Side-chain replacements in a minibinder against a reverse transcriptase zinc-binding domain-containing protein

The target is a reverse transcriptase zinc-binding domain-containing protein from Plakobranchidae, possibly a single domain of it.

Target sequence: MGKTGRAMYRHMNSTKPKDDIRSIPRKDQATIFRLRTEHAPLNQHLNRTNPEHPPMCPLCNHQFETVPHLLLHCPNLQDLRKQLLPTAPDINKTLYSNREQLMKTSTYYFMAMGRRAAAQRPLDY

Starting binder sequence: DDITAEILEKYGLGWLLDGLEYYRRQRRLDNADGDDDDDDDDAEAEARIRRFIRRPLRAAIAA

Folding the sequences together gives this model.
């Protein structure tokens, strides 16, 4: 057991990381790090420092706007998820992945945040 | 350049520009902080967003 367990830990440490964060452009790195650290300007984050700021998702209004909600659960983003995120997505597959997927997750972020911003703009007269 | 608000709105795809506009706003805010050395990375990220927008636009035009 110890030899097998140590070999597995060493093998996991010596295998190429499934996280290609260092190989993607710096703008995409900044985006992925904001998501990993929950420092994207989402409503639950903003509510922590200002309780008058509602924590609810402005797209669906049914759940708190968190990074997992944005990436995995919001029904109003399902079309974007189907195009840009893996099937059956989770935090590891979206934020700790190969170069191609990390760049798709970055594109997803900008498309989702754009939709979010549009939902909050006043209607044209 | 074949991606404009006029063309996208003609096919009911104007919402796709919201993502590109959000990216450009974030880029301008970042560049106001003096981080101009990332011009190639900015170009690559924008090109990727534009490619994402062009695919459904081309499909709508072909229909």
């Amino acid at each position: 057991m110890g030899k097998t367990g140590r070999a597995m830990y060493r093998h996991m440490n010596s295998t190429k990381p499934k996280d290609d964060i260092r190989s993607i452009p710096r703008k995409d790195q900044a985006t992925i790090f904001r998501l990993r650290t929950e420092h994207a300007p989402l409503n639950q984050h903003l509510n922590r420092t200002n309780p008058e700021h509602p924590p609810m998702c402005p797209l669906c209004n049914h759940q708190f706007e968190t990074v997992p909600h944005l990436l995995l659960h919001c029904p109003n983003l399902q079309d974007l998820r189907k195009q840009l995120l893996p099937t059956a997505p989770d935090i590891n597959k979206t934020l700790y992945s190969n170069r191609e997927q990390l760049m798709k997750t970055s594109t997803y972020y900008f498309m989702a945040m754009g939709r979010r911003a549009a939902a909050q703009r006043p209607l044209d007269y | 350049d074949d991606i404009t608000a006029e063309i996208l709105e003609k096919y009911g795809l104007g919402w796709l520009l919201d993502g590109l506009e959000y990216y450009r706003r974030q880029r301008r805010l970042d560049n106001a902080d003096g981080d101009d050395d990332d011009d190639d990375d900015d170009a690559e990220a924008e090109a990727r967003i534009r490619r994402f927008i062009r695919r459904p636009l081309r499909a709508a035009i072909a229909a």

Every statement about binding rests on a computed assessment of a predicted structure, and nothing here is measured.

Variant 1. The starting design, which is the first template, receives W15R, D41W and I49T. The predicted effect is strongly negative. In the template, Trp15 of binder helix 2 lies against target Arg115. In helix 3, Asp41 meets target Pro25 and hydrogen-bonds to the backbone of target Arg26, while Ile49 rests on target Phe110. The variant cannot be placed reliably on the target, and the loss cannot be assigned to any one replacement. None is kept.

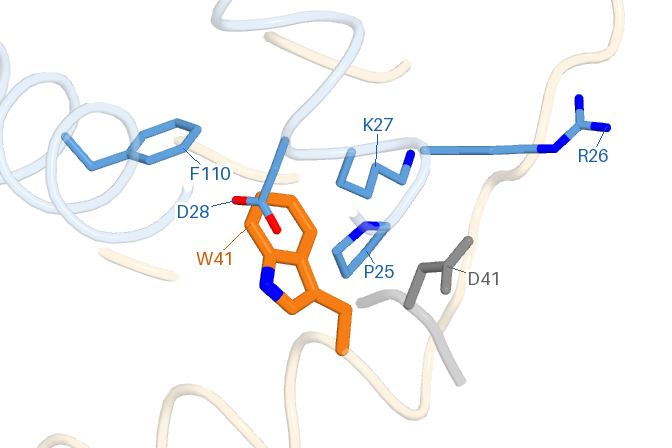
D41W, with the variant laid onto the template's pose, showing the old side chain in gray, the new one in orange and target Pro25, Arg26, Lys27, Asp28 and Phe110 in blue. Throughout, dashed lines are the polar contacts of just the one model drawn; a bond that most other predictions lack is treated as absent in the text.

Variant 2. R48H, in helix 3, is strongly disfavored by the calculation. The template's Arg48 forms a salt bridge with target Asp28, lies along target Met103, and hydrogen-bonds to that residue's backbone and to target Thr107. Histidine is shorter and mostly uncharged, so it probably cannot span these partners. No dependable binding mode emerges, and Arg48 stays.

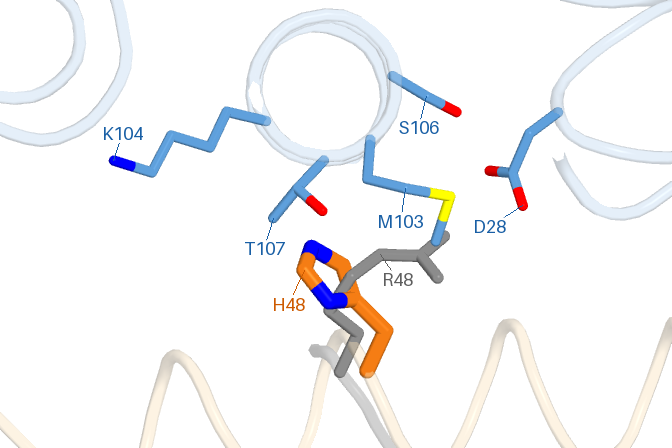
R48H beside target Asp28, Met103, Lys104, Ser106 and Thr107.

Variant 3. With D41V, predicted binding is weaker. Valine keeps the contact with target Pro25 and adds one with target Lys27, but its side chain cannot accept a hydrogen bond from the backbone of target Arg26. That bond appears to be worth more than the added packing, even though binder Asp38 gains a salt bridge with Arg26. The template retains Asp41.

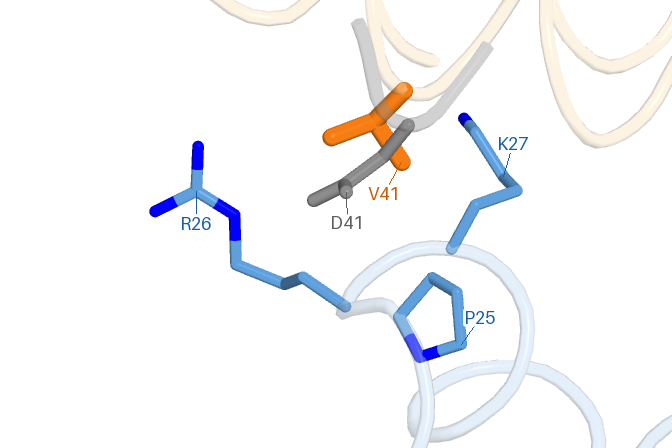
D41V with target Pro25, Arg26 and Lys27.

Variant 4. R48Q is predicted to destabilize the complex severely. Glutamine can donate hydrogen bonds, but it has neither arginine's reach nor a charge to pair with target Asp28, and the binder's placement becomes uncertain. Taken with the histidine result, this suggests that polarity alone is insufficient at position 48. The replacement is dropped.

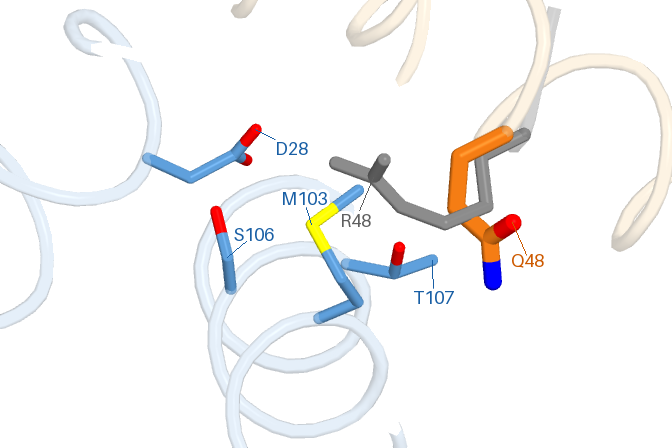
R48Q among target Asp28, Met103, Ser106 and Thr107.

Variant 5. When D18L, R48V and I49V are combined, predicted affinity is far lower. In the template, Asp18 of helix 2 lies over target Gly114 and Ala118 and pairs with target Arg121. The variant removes this charge, shortens the side chain facing target Phe110 and gives up Arg48, leaving no trustworthy model of the complex. Losing the arginine could be enough, judging from variants 2 and 4, but the effects are not separated here. The template is unchanged.

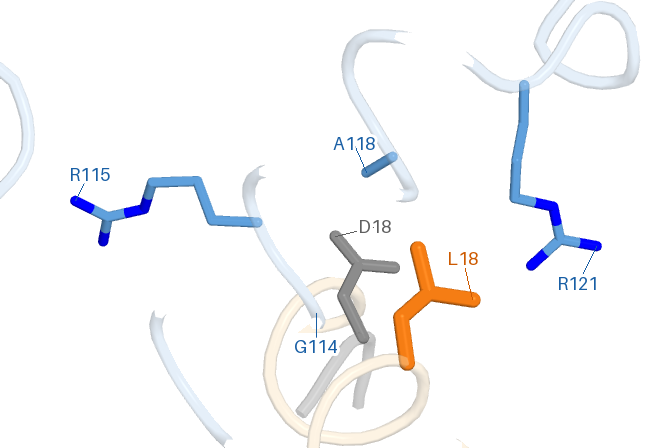
D18L near target Gly114, Arg115, Ala118 and Arg121.

Variant 6. L16M, in helix 2, is favored by the calculation. Binder Leu16 only grazes target Met111, whereas methionine settles against it. The longer, unbranched side chain probably reaches a nonpolar surface that leucine leaves mostly uncovered. The gain comes despite the loss of a salt bridge between binder Asp42 and target Lys27, and this variant becomes the template.

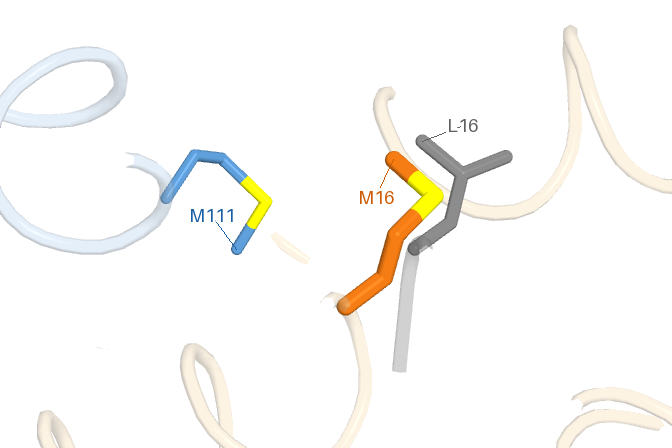
L16M and target Met111.

Variant 7. For Y23L, also in helix 2, the predicted effect is large and negative. The template's Tyr23 contacts both Lys27 and Phe110 of the target, while leucine reaches only Phe110. A salt bridge between binder Asp30 and target Arg34 also disappears. The broad aromatic ring may be needed to fill the space between the target helices carrying Lys27 and Phe110. Tyr23 is retained.

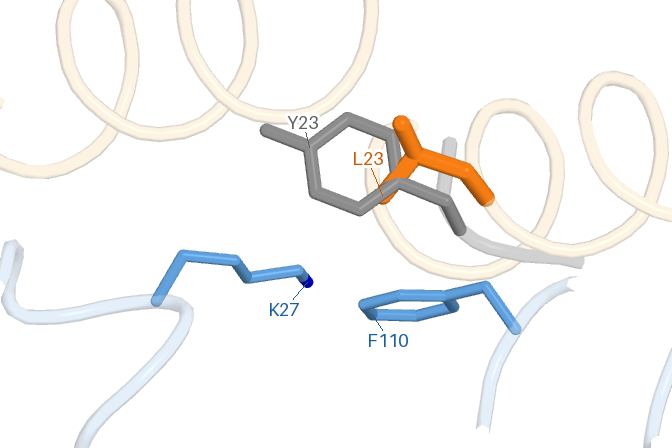
Y23L with target Lys27 and Phe110.

Variant 8. W15R, Y23V and E44V together make predicted binding much weaker. In the template, Trp15 covers target Leu80, Met111 and Arg115, Tyr23 spans target Lys27 and Phe110, and Glu44 of helix 3 touches target Pro25 and pairs with target Arg99. Lost aromatic surface, a lost salt bridge and a new positive charge near Arg115 could each contribute, but the modelled arrangement is too uncertain to show new contacts. All three replacements are discarded.

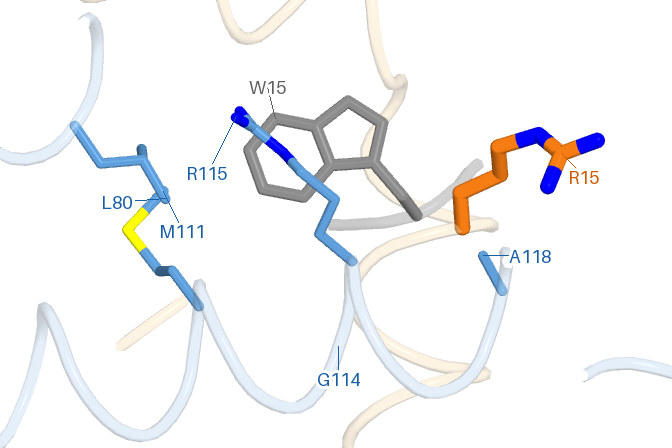
W15R near target Leu80, Met111, Gly114, Arg115 and Ala118.

Variant 9. The combination of Y22N, D41S and I53F is heavily disfavored by the calculation. The template's Tyr22, in helix 2, sits against target Tyr109, Phe110 and Met113 and hydrogen-bonds to Tyr109. Its Asp41 holds the backbone of target Arg26, and Ile53, in helix 3, meets target Met111. Asparagine and serine may be too small for their sites and phenylalanine too bulky, but with no credible docked structure these remain possibilities. The template stands.

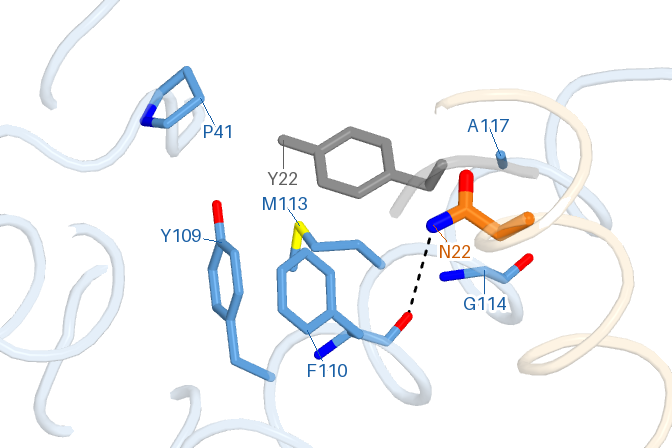
Y22N among target residues including Pro41, Tyr109, Phe110 and Met113.

Variant 10. Y22F leaves predicted affinity about the same. Phenylalanine gives up the hydrogen bond to target Tyr109 but preserves the packing against Tyr109, Phe110 and Met113, which suggests that the ring matters more than its hydroxyl. Around target Lys27, binder Asn31 gains a hydrogen bond and Asp42 a salt bridge, while Tyr23 loses its packing and Asp30 its salt bridge. The variant is not adopted.

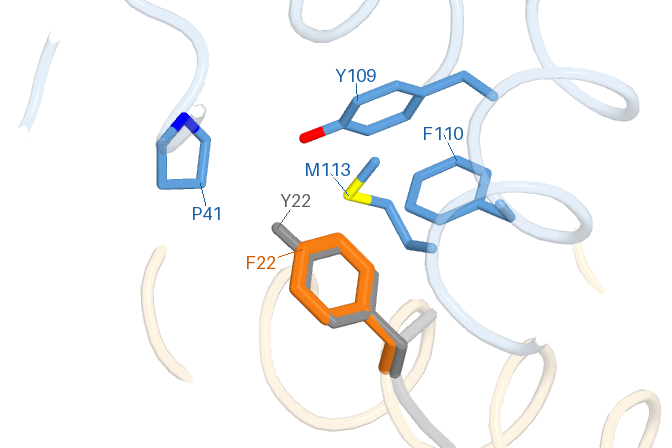
Y22F beside target Pro41, Tyr109, Phe110 and Met113.

Variant 11. For D18L alone, the predicted effect is essentially neutral. Leucine forfeits the salt bridge with target Arg121 and spreads over target Gly114, Ala117 and Ala118, so nonpolar contact with these small residues may compensate. Target Lys27 again gains binder Asn31 and Asp42 as partners and loses Tyr23. D18L thus seems an unlikely cause of the loss in variant 5. The template keeps Asp18.

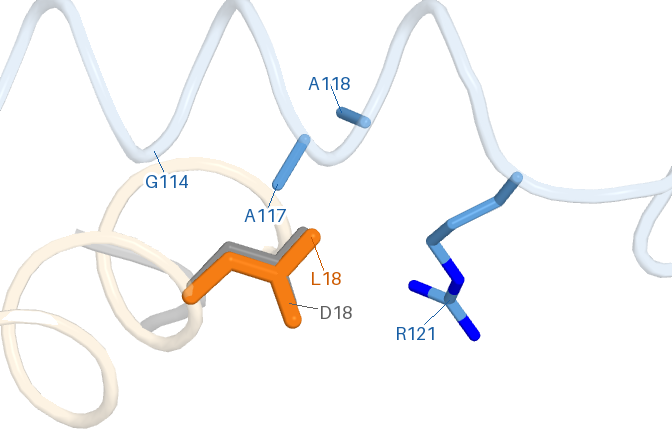
D18L with target Gly114, Ala117, Ala118 and Arg121.

Variant 12. F52H, in helix 3, is predicted to destabilize the complex greatly. Binder Phe52 occupies a largely nonpolar site formed by target Leu80, Gln83, Leu84, Thr107 and Met111. Histidine maintains contact only with Leu84 and Thr107. Its smaller, more polar ring probably fills the site poorly and is more costly to remove from water. Phe52 remains.

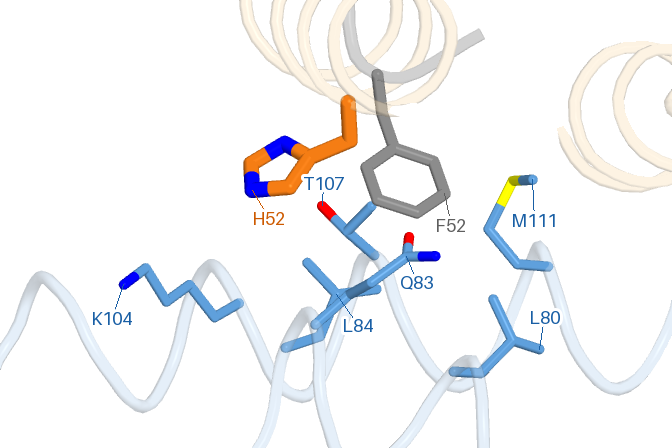
F52H among target Leu80, Gln83, Leu84, Lys104, Thr107 and Met111.

Variant 13. With Y22F, I49L and P56N together, predicted affinity is higher. Binder Phe22 keeps the ring contacts of tyrosine without its hydrogen bond. Leu49 touches target Thr107 in addition to the Phe110 that isoleucine reaches, and Asn56 hydrogen-bonds to target Gln83, where proline has no lasting contact. Removing proline may also steady helix 3. Since Y22F alone is neutral, the gain probably involves position 49, position 56 or both. All three replacements enter the template.

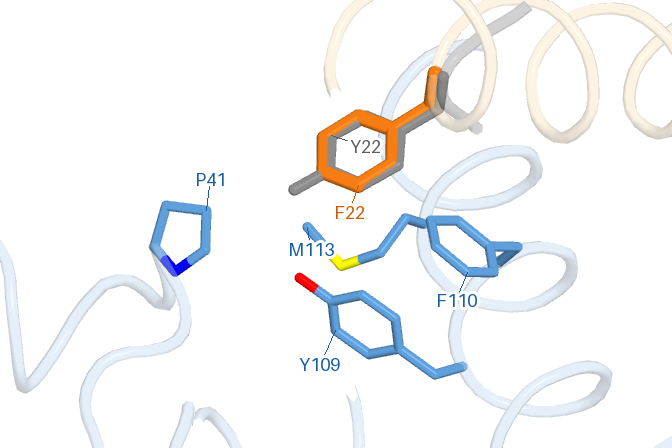
Y22F in the combined variant, with target Pro41, Tyr109, Phe110 and Met113.

Variant 14. A45V, in helix 3, is predicted to stabilize the complex. Alanine scarcely reaches target Lys27 and Asp28, while the larger valine rests against target Pro25, plausibly filling a small gap beside its nonpolar ring. Elsewhere, binder Asp30 exchanges its salt bridge with target Lys27 for a packing contact, and binder Asp18 loses touch with target Ala118. Val45 is carried forward in the new template.

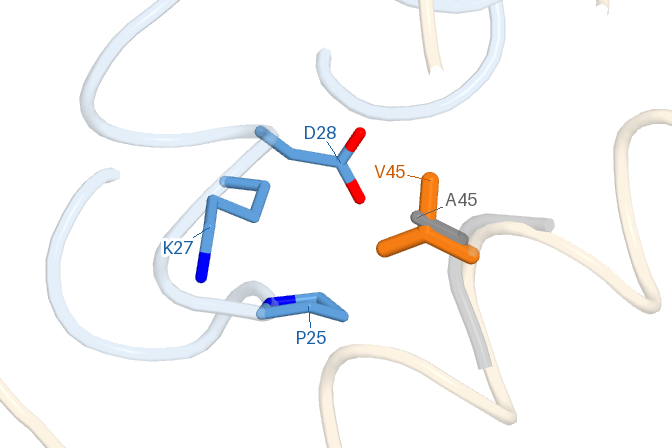
A45V near target Pro25, Lys27 and Asp28.

Variant 15. After N56Q, predicted binding is practically unchanged. Glutamine hydrogen-bonds to target Gln83 just as asparagine does, so this part of helix 3 appears to accommodate an amide of either length. The template keeps Asn56.

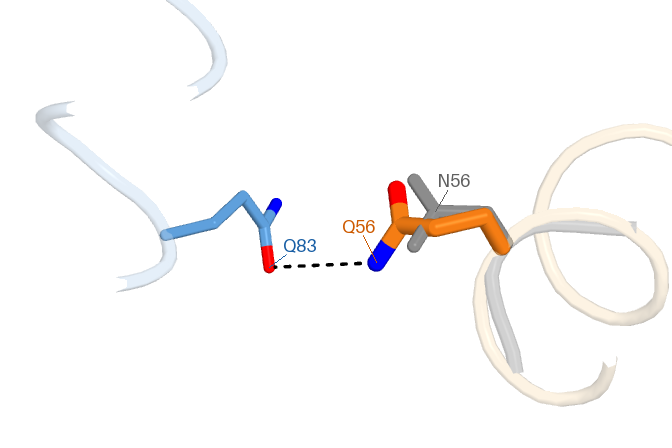
N56Q and target Gln83.

Variant 16. N56L is neither favored nor disfavored by the calculation. Leucine leans on target Gln83 in place of hydrogen-bonding to it. Either packing makes up for the bond or the bond contributes little, in which case the gain in variant 13 may owe more to Leu49 or to the removal of proline. Asn56 again stays.

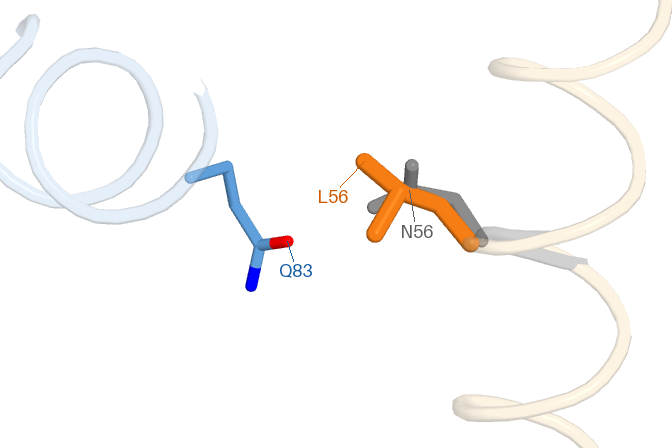
N56L beside target Gln83.

Variant 17. F22W has no appreciable predicted effect. Tryptophan retains the contacts with target Phe110 and Met113 and trades target Tyr109 for Pro41. Tyrosine, phenylalanine and tryptophan all seem to serve at this position, as would be expected if the site has room for aromatic rings of different sizes. Phe22 remains in the template.

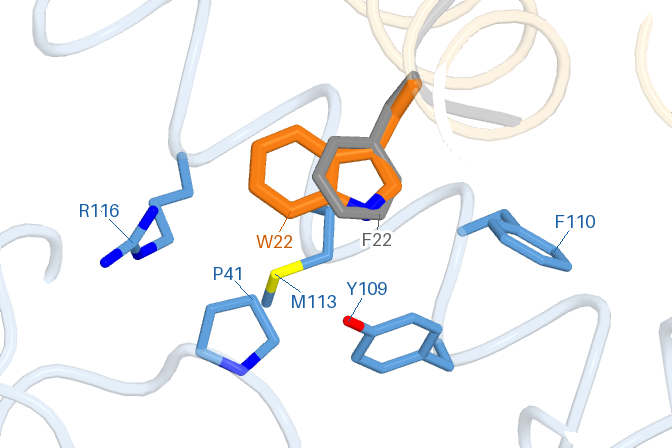
F22W with target Pro41, Tyr109, Phe110, Met113 and Arg116.

Variant 18. With D36E, in the loop between binder helices 2 and 3, predicted affinity stays about level. Aspartate only brushes target Lys27, and glutamate makes no persistent contact with the target. A replacement that conserves charge at the margin of the interface probably has little to alter. It is not taken up.

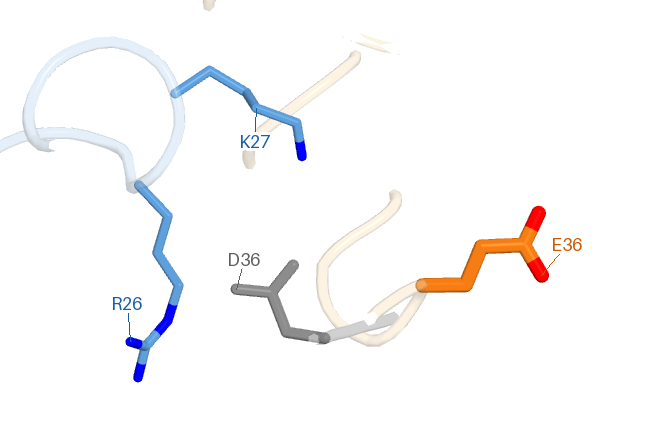
D36E near target Arg26 and Lys27.

The best design overall is variant 14, which carries L16M, Y22F, A45V, I49L and P56N. Its predicted binding is much stronger than that of the starting design, and its interface is modelled with confidence.

Final binder sequence: DDITAEILEKYGLGWMLDGLEFYRRQRRLDNADGDDDDDDDDAEVEARLRRFIRRNLRAAIAA

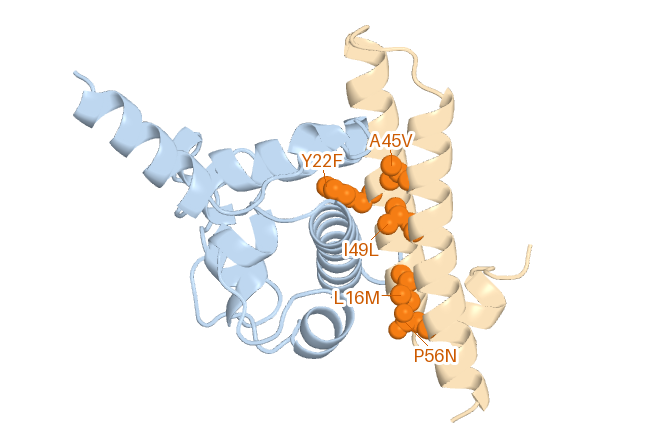
The whole final complex, with the target in pale blue, the binder in pale orange and the side chains that differ from the start as orange spheres.

Against this target, the predictions favor a binder that covers the nonpolar surface around target Phe110 and Met111 and has polar anchors beside it. Single replacements point most clearly to binder Phe52, in the site lined by target Leu80, Leu84 and Met111, to Tyr23, across target Lys27 and Phe110, and to Arg48, whose length and charge suit target Asp28, Met103 and Thr107. Binder Asp41 appears to provide a further anchor at the backbone of target Arg26. Binder Trp15 and Glu44 keep their contacts in the final design, although neither is tested alone.

Predicted gains come with nonpolar side chains that turn marginal contacts into close ones: methionine at binder position 16 against target Met111, and valine at 45 against target Pro25. Leucine at 49 and asparagine at 56 are favored as part of a combination. The calculation leaves latitude at position 22 among the aromatic residues tried, at 18 between aspartate and leucine, at 56 among asparagine, glutamine and leucine, and at 36 between the acidic residues. It argues against a shorter, uncharged side chain at 48, histidine at 52, leucine in place of the ring at 23 and, less sharply, valine at 41.